# Mutating a minibinder against pyrroloquinoline quinone biosynthesis protein D

The target is pyrroloquinoline quinone biosynthesis protein D from Micromonospora.

Target sequence: MTPDTVPSLKLDTRWRSFRGKVFIARGDQAFELSEVAAFVYKRIDGNRSIRQIGEELAGEYDIPVDEAVSDIVELLTDLASAGVIDVKSA

Starting binder sequence: SPEEKIIEIADKAFDIVEKAVEEDDKFSEDFRNMVKELREEYEESEDPVGDALIYLYILLILLKKKKAKKLVEIIKELIKELIKELEKLQ

Co-folded model of the target and the binder:
Amino acid sequence: MTPDTVPSLKLDTRWRSFRGKVFIARGDQAFELSEVAAFVYKRIDGNRSIRQIGEELAGEYDIPVDEAVSDIVELLTDLASAGVIDVKSA
Amino acid sequence: SPEEKIIEIADKAFDIVEKAVEEDDKFSEDFRNMVKELREEYEESEDPVGDALIYLYILLILLKKKKAKKLVEIIKELIKELIKELEKLQ
Repeated sequence: MTPDTVPSLKLDTRWRSFRGKVFIARGDQAFELSEVAAFVYKRIDGNRSIRQIGEELAGEYDIPVDEAVSDIVELLTDLASAGVIDVKSA
Repeated sequence: SPEEKIIEIADKAFDIVEKAVEEDDKFSEDFRNMVKELREEYEESEDPVGDALIYLYILLILLKKKKAKKLVEIIKELIKELIKELEKLQ
């Protein structure tokens, strides 16, 4: 998984907001997302690369882009392992 | 039908939890209201068959945060039944 990877959502993934928290579910897996994870998740569209999402995250939270990209890679590794997203090399 | 069973499973899950949290003083009034709010959002869904799973997962996560072990196990079993009914619709 690299900054040029373009993630996409699995078709049957659902999300809901409840009491200011975002929850996602697919099949037998479900997660509550942190604020940052929810920001990233909502930008997974099959077109934006990890680098592009990282630039948006860095701008929103005023952090270095390299740090944002690293955080996104860690998050997306967890989501891919749980079967919520697809990742393909660019 | 699988659709009717899915709605029945979700309704049963909320009935069990609402009754249990009303009868047990260890649960706060805010938590009781939270469960009612979650149920109301599910009942207002435009797709109650499609949304049943994520709402039961949210309920499960809330129960885990309260360490309500008996209720967690009950809801886990109902989620397994719900998944079996969803598989019939694929």

All structures and binding outcomes here are computed predictions, untested by experiment.

## 1. p.Ile54Leu and p.Tyr57Gln

The binder mutations p.Ile54Leu and p.Tyr57Gln, both in helix 3, leave predicted binding about the same. Leu54 still rests against target Arg14, Trp15 and Arg16 but no longer reaches Ile24 or Ala25. Gln57 keeps the tyrosine's hydrogen bond to the target's Gly27 backbone and drops the one to Asp28. New packing of binder Ile61 against target Ala30 and Phe31 may compensate. The starting design remains the parent sequence, on which the next variant is built.

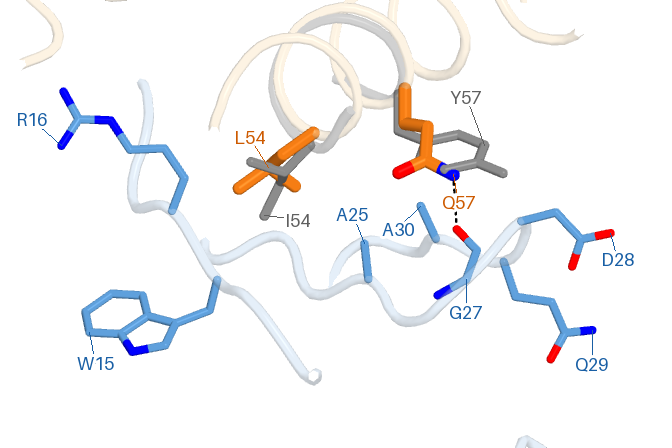
Binder mutations p.Ile54Leu and p.Tyr57Gln, with old side chains in gray, new ones in orange, and target residues including Trp15, Arg16 and Gly27 in blue. Dashes in these pictures mark polar contacts in a single prediction; only those that persist from model to model count as bonds in the text.

## 2. p.Asp51Glu, p.Ile54Ser and p.Ile83Val

Combining p.Asp51Glu, p.Ile54Ser and p.Ile83Val gives a large predicted loss. Small, polar Ser54 only grazes the target strands that isoleucine covered. Glu51 keeps a salt bridge to target Arg16, but target Arg14 loses its bonds to binder positions 47, 50 and 51. In helix 4, Val83 falls short of target Asp28. Lost hydrophobic bulk at position 54 is a plausible cause, though it is not isolated.

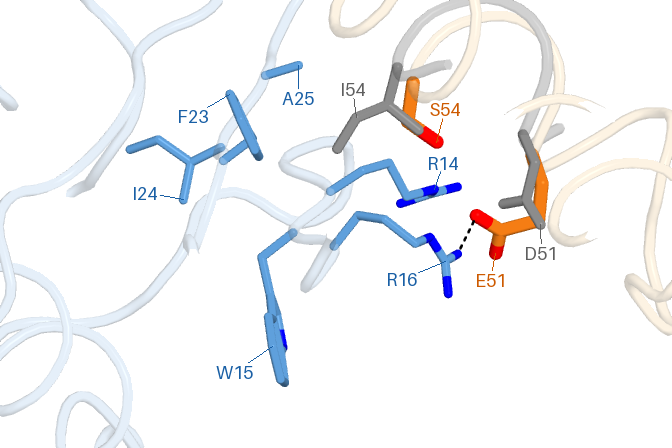
Mutations p.Ile54Ser and p.Asp51Glu near target Arg14, Trp15 and Arg16.

## 3. p.Glu41Leu, p.Gly50Gln and p.Ile54Ala

With p.Glu41Leu, p.Gly50Gln and p.Ile54Ala, the binder is predicted to bind far more weakly. It cannot be placed reliably on the target, so only the old contacts offer clues. In the parent sequence, Glu41 lies against target Phe18 and the Gly50 backbone hydrogen-bonds to target Arg14. Glutamine may crowd that close approach, while alanine probably fills too little of the space that Ile54 occupied.

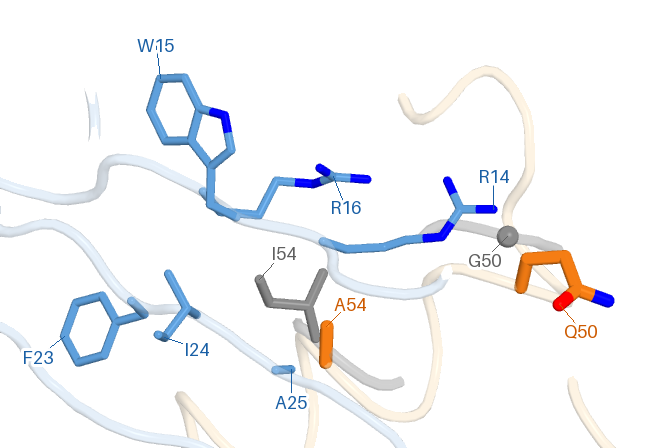
Mutations p.Ile54Ala and p.Gly50Gln with target Arg14, Trp15 and Arg16.

## 4. p.Glu37Ala and p.Leu38Ile

The helix 2 pair p.Glu37Ala and p.Leu38Ile brings a predicted loss. Both positions still touch target Phe18, but alanine cannot keep the salt bridge to target Arg19, and binder Asp30 loses its bridge to that arginine too. Binder Ile54 also trades target Arg14 and Trp15 for Phe23. Either the missing charge or the altered branching at position 38 could be responsible.

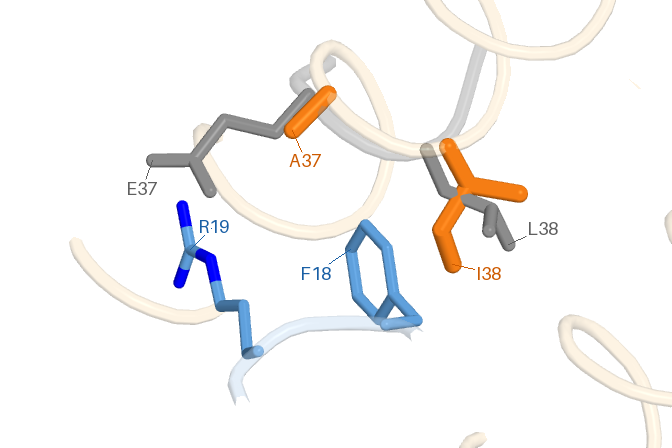
Mutations p.Glu37Ala and p.Leu38Ile beside target Phe18 and Arg19.

## 5. p.Tyr57Ala and p.Ile83Leu

The variant carrying p.Tyr57Ala and p.Ile83Leu is predicted to bind more tightly. Ala57 gives up the tyrosine's hydrogen bonds to the target loop at Gly27 and Asp28, and only brushes Ala25 and Ala30. However, Leu83 now reaches target Gly27 as well as Asp28. Binder Leu53, Ile54 and Ile61 gain contact with target Gly27, Phe23 and Ala30, respectively. Removing the bulky ring may let these neighbors settle closer, or the leucine may simply fit better. This variant becomes the parent sequence.

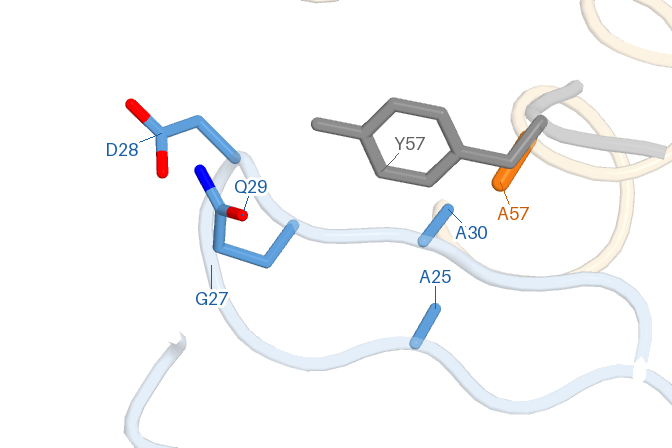
Mutation p.Tyr57Ala with target Ala25, Gly27, Asp28 and Ala30.

## 6. p.Asn33Asp and p.Leu53Arg

Introducing p.Asn33Asp and p.Leu53Arg makes little difference to predicted binding. Binder position 33 stays at the fringe of target Arg19, forming no salt bridge despite its new charge. Arg53 replaces leucine's packing against target Gly27 with a hydrogen bond to its backbone and leans on Ala25, while binder Ile61 loses target Ala30. These exchanges seem to balance, and neither mutation is kept.

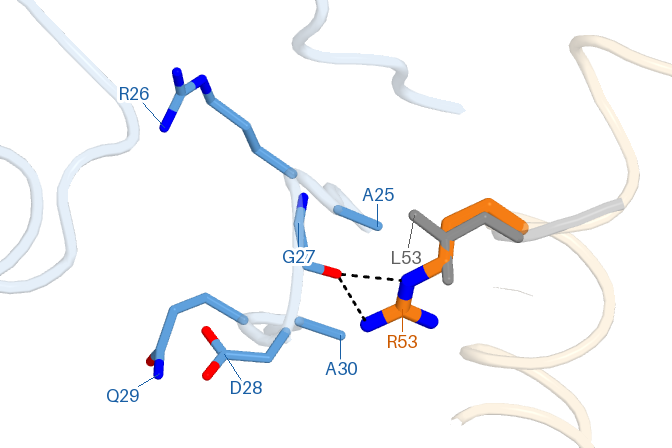
Mutation p.Leu53Arg near target Ala25, Arg26 and Gly27.

## 7. p.Asn33Tyr, p.Leu38Gln and p.Leu83Asn

Together, p.Asn33Tyr, p.Leu38Gln and p.Leu83Asn produce a predicted loss. Tyr33 remains marginal, while Gln38 adds a hydrogen bond to target Arg16 and Asn83 adds one to the target's Gly27 backbone. Binder Glu41 switches from target Phe18 to a salt bridge with Arg16. Binder Leu62 also leaves Phe18, and position 83 leaves target Asp28. Polar groups must shed water to pair up, so the new bonds may not repay the lost packing.

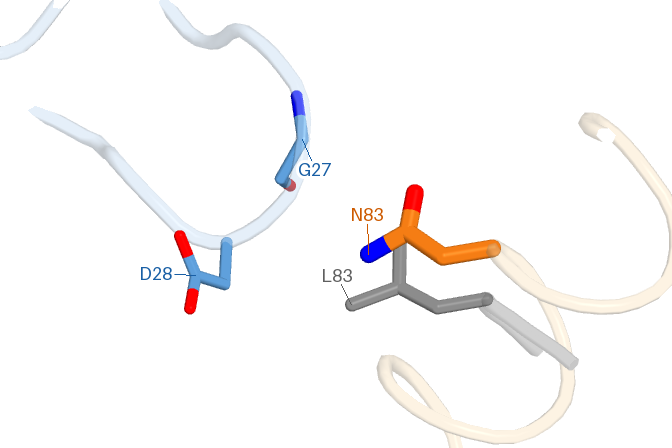
Mutation p.Leu83Asn beside target Gly27 and Asp28.

## 8. p.Ile61Arg and p.Lys65Pro

The helix 3 mutations p.Ile61Arg and p.Lys65Pro cause a large predicted loss. Arg61 stays against target Phe23, hydrogen-bonds to the Ala30 backbone and takes over the salt bridge to target Glu32 that Lys65 made. Pro65 has no lasting contact, and binder Leu53, Leu62 and Leu83 all lose packing. Proline lacks the backbone hydrogen that helices rely on and may distort this one, although the arginine could also contribute.

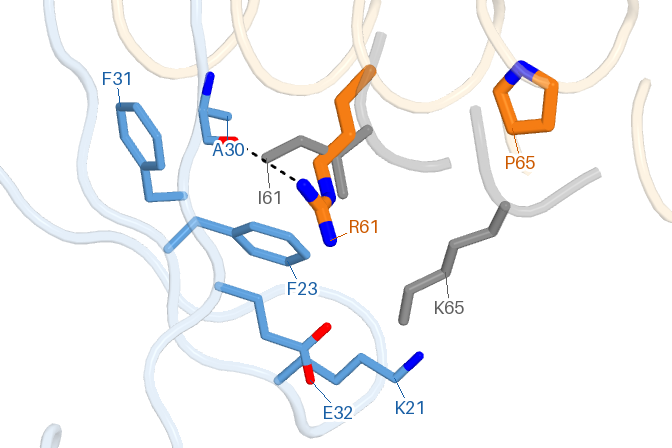
Mutations p.Ile61Arg and p.Lys65Pro with target Phe23, Ala30 and Glu32.

## 9. p.Glu37Gln, p.Leu38Gly and p.Ile61Trp

After p.Glu37Gln, p.Leu38Gly and p.Ile61Trp, the design is predicted to bind much more weakly. Gln37 reduces the salt bridge with target Arg19 to a hydrogen bond. Gly38 hardly reaches target Phe18, and binder Met34 loses that ring as well. Trp61 spreads across target Phe18, Lys21, Phe23 and Glu32, yet this wider contact does not rescue the variant. Glycine may both leave a gap and loosen helix 2.

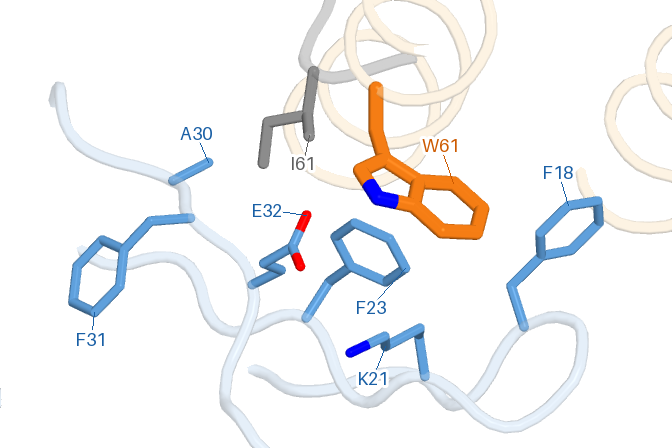
Mutation p.Ile61Trp among target Phe18, Lys21, Phe23 and Glu32.

## 10. p.Leu38Lys and p.Glu41Asp

For p.Leu38Lys with p.Glu41Asp, the result is a large predicted loss. No dependable bound arrangement emerges. Both original side chains sit against target Phe18; lysine would bring a charge to that nonpolar contact, and aspartate has less reach than glutamate. Alongside variants 4, 7 and 9, this suggests that position 38 prefers leucine, though none changes it alone.

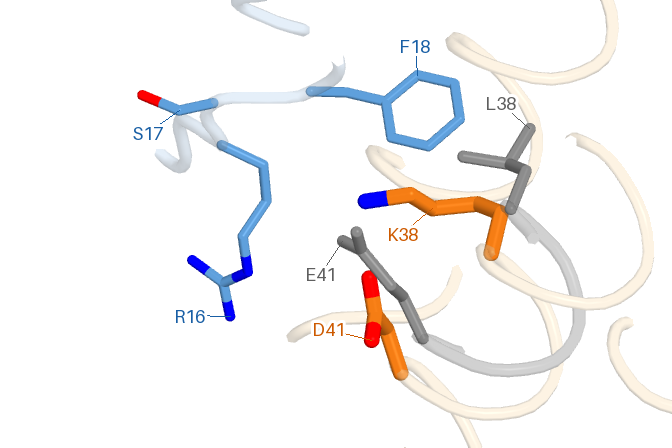
Mutations p.Leu38Lys and p.Glu41Asp near target Arg16, Ser17 and Phe18.

## 11. p.Met34Arg, p.Glu37Ala and p.Ala57Leu

A binder with p.Met34Arg, p.Glu37Ala and p.Ala57Leu is predicted to bind far more weakly. Arg34 loses methionine's contact with target Phe18 and puts a positive charge beside target Arg19, just as Ala37 removes a salt bridge there. Repulsion is therefore a likely contributor. Leu57 meets target Asp28 and Ala30, but binder Leu53 leaves target Gly27 and binder Ile54 slips off target Phe23 and Ile24, so helix 3 may share the cost.

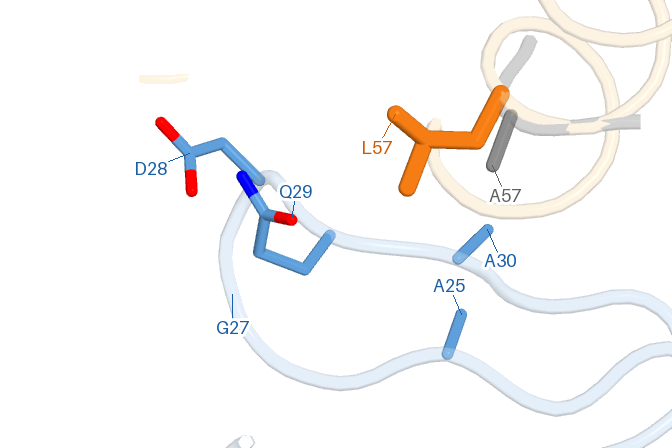
Mutation p.Ala57Leu with target Ala25, Asp28 and Ala30.

## 12. p.Lys12Glu and p.Val17Ala

In helix 1, p.Lys12Glu and p.Val17Ala leave predicted binding essentially unchanged. Neither binder position has a stable contact with the target before or after, which probably explains why even a charge reversal is tolerated. The parent sequence stays as it is.

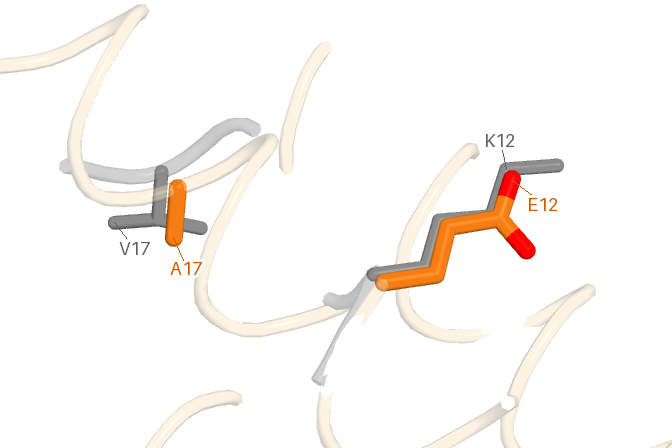
Mutations p.Lys12Glu and p.Val17Ala, with no target residue near enough to draw.

## 13. p.Asp30Ser, p.Glu41Gln and p.Asp47Ser

The combination of p.Asp30Ser, p.Glu41Gln and p.Asp47Ser is predicted to be about neutral. Ser30 gives up the salt bridge to target Arg19, and Ser47, in a binder loop, gives up the one to target Arg14. Gln41 exchanges contact with target Phe18 for a hydrogen bond to the Ser17 backbone. These bridges appear dispensable, perhaps because water competes for the charges. The mutations are not carried forward.

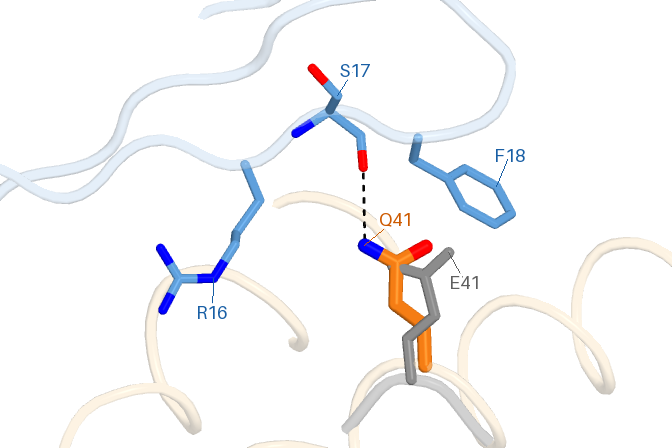
Mutation p.Glu41Gln beside target Arg16, Ser17 and Phe18.

## 14. p.Asp47Trp and p.Ile54Tyr

Pairing p.Asp47Trp with p.Ile54Tyr leads to a large predicted loss. The modelled complex is too uncertain to show new contacts. Variant 13 tolerates losing the bridge from Asp47 to target Arg14, so added bulk is the likelier problem. Tyrosine may not fit where Ile54 nestles against the target strands, although the tryptophan cannot be cleared of blame.

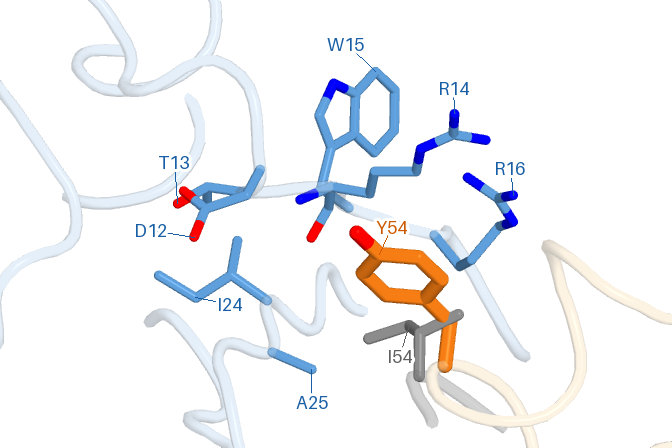
Mutation p.Ile54Tyr with target Arg14, Trp15, Arg16, Ile24 and Ala25.

## 15. p.Met34Leu and p.Ile58Phe

With p.Met34Leu and p.Ile58Phe, the variant is predicted to bind much more weakly. Its position on the target is unresolved. In the parent sequence, Met34 lies across target Phe18 and Arg19, and Ile58 meets target Phe23. Both replacements remain hydrophobic, which points to shape: leucine is branched where methionine is slender, and phenylalanine needs more room than isoleucine.

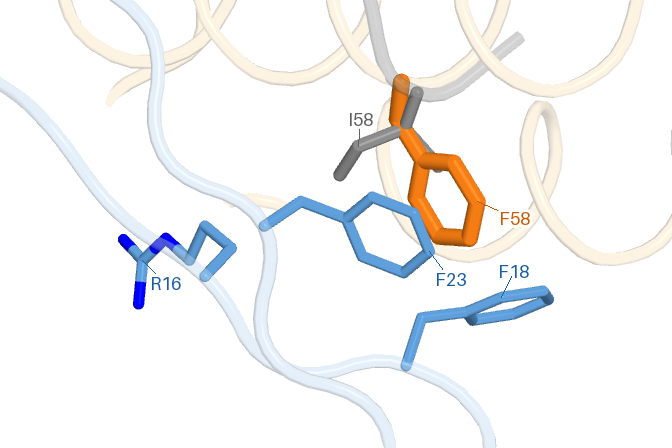
Mutation p.Ile58Phe near target Arg16, Phe18 and Phe23.

## 16. p.Leu53Asn, p.Ala57His and p.Lys80Gln

Combining p.Leu53Asn, p.Ala57His and p.Lys80Gln yields a predicted gain. Asn53 replaces packing against target Gly27 with a hydrogen bond to its backbone. His57 bonds to that backbone too, and fits against target Ala25, Asp28 and Ala30, where alanine made little contact. Gln80 only skims target Asp28. Binder Ile54 trades target Phe23 for Trp15, and binder Ile61 releases target Ala30 and Phe31. Polar partners plausibly suit the loop's exposed backbone, but no mutation can be credited alone. All three enter the parent sequence.

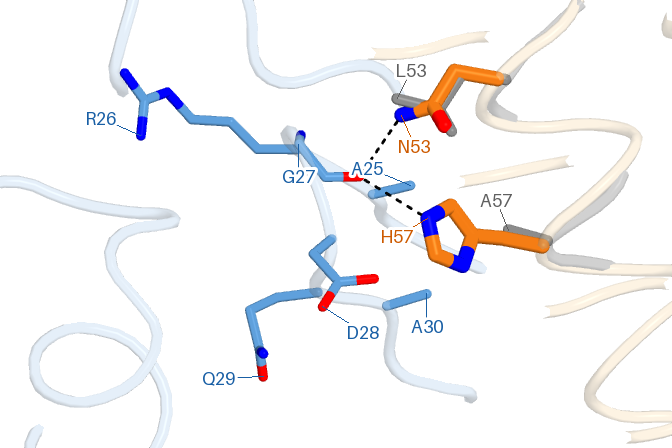
Mutations p.Ala57His and p.Leu53Asn with target Ala25, Gly27, Asp28 and Ala30.

## 17. p.Arg32Lys, p.Glu43Gln and p.Leu62Gln

Adding p.Arg32Lys, p.Glu43Gln and p.Leu62Gln brings no clear predicted change. Binder positions 32 and 43 do not engage the target in either form. Position 62 swaps a glancing contact with target Phe18 for an equally light one with Phe23, so it probably contributes little. None of these mutations is retained.

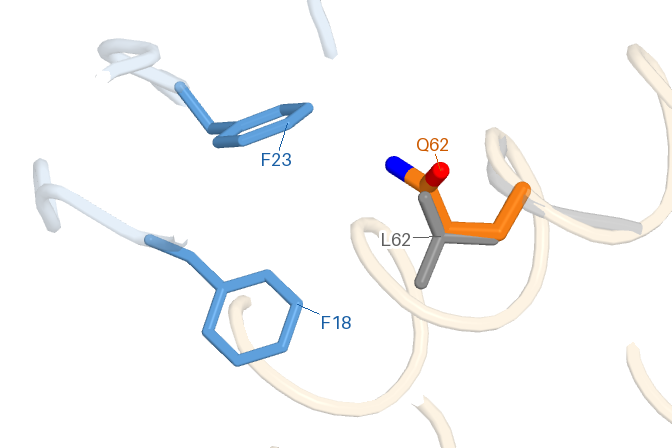
Mutation p.Leu62Gln near target Phe18 and Phe23.

## 18. p.Glu40Arg and p.Leu62Gln

The variant with p.Glu40Arg and p.Leu62Gln is predicted to bind about as well as the parent sequence, which is kept. Binder position 40 makes no persistent target contact with either charge. Gln62 again just grazes target Phe23, supporting the view that this position accepts a polar side chain.

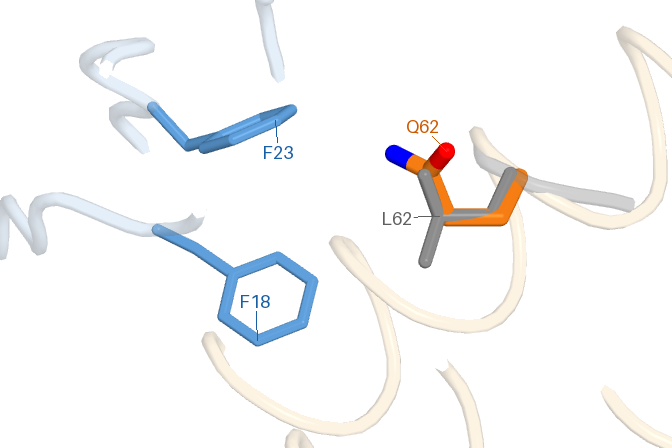
Mutation p.Leu62Gln shown with target Phe18 and Phe23.

## What the target wants from a binder

The best design is variant 16, which is predicted to bind far more tightly than the starting binder. Relative to that start, it carries p.Leu53Asn, p.Tyr57His, p.Lys80Gln and p.Ile83Leu.

Final binder sequence: SPEEKIIEIADKAFDIVEKAVEEDDKFSEDFRNMVKELREEYEESEDPVGDANIYLHILLILLKKKKAKKLVEIIKELIQELLKELEKLQ

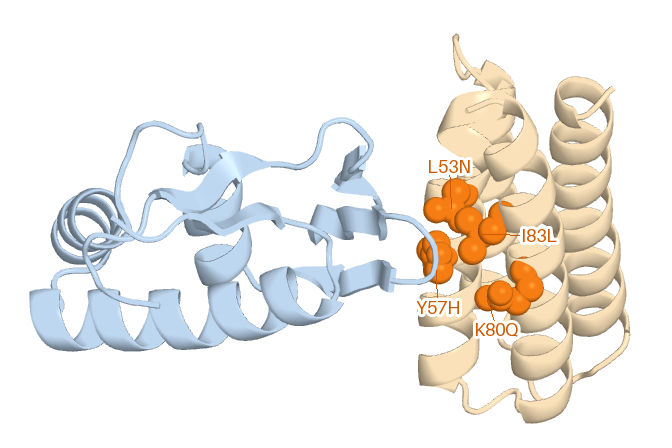
The whole final complex, with the target in pale blue, the binder in pale orange and side chains that differ from the start as orange spheres.

Every variant combines mutations, so preferences at single positions are inferences. Against the target's strands, the predictions favor closely fitting hydrophobic side chains: binder Met34 and Leu38 at target Phe18, binder Ile58 and Ile61 at target Phe23, and binder Ile54 across target Arg14 to Arg16, Ile24 and Ala25. Leucine appears tolerable at position 54, whereas serine, alanine and tyrosine all accompany large predicted losses.

Around this core, the favored designs pair binder Glu37 with target Arg19, binder Asp51 with target Arg14 and Arg16, and binder Lys65 with target Glu32. The bridges from binder Asp30 and Asp47 seem optional. The predicted gains both involve the target loop at Gly27 and Asp28, where the preferred combination is hydrogen bonding from binder Asn53 and His57 with packing from His57 and Leu83.

The predictions argue against shrinking, enlarging or charging the hydrophobic core, placing positive charge beside target Arg19, and introducing proline or glycine into the contacting helices.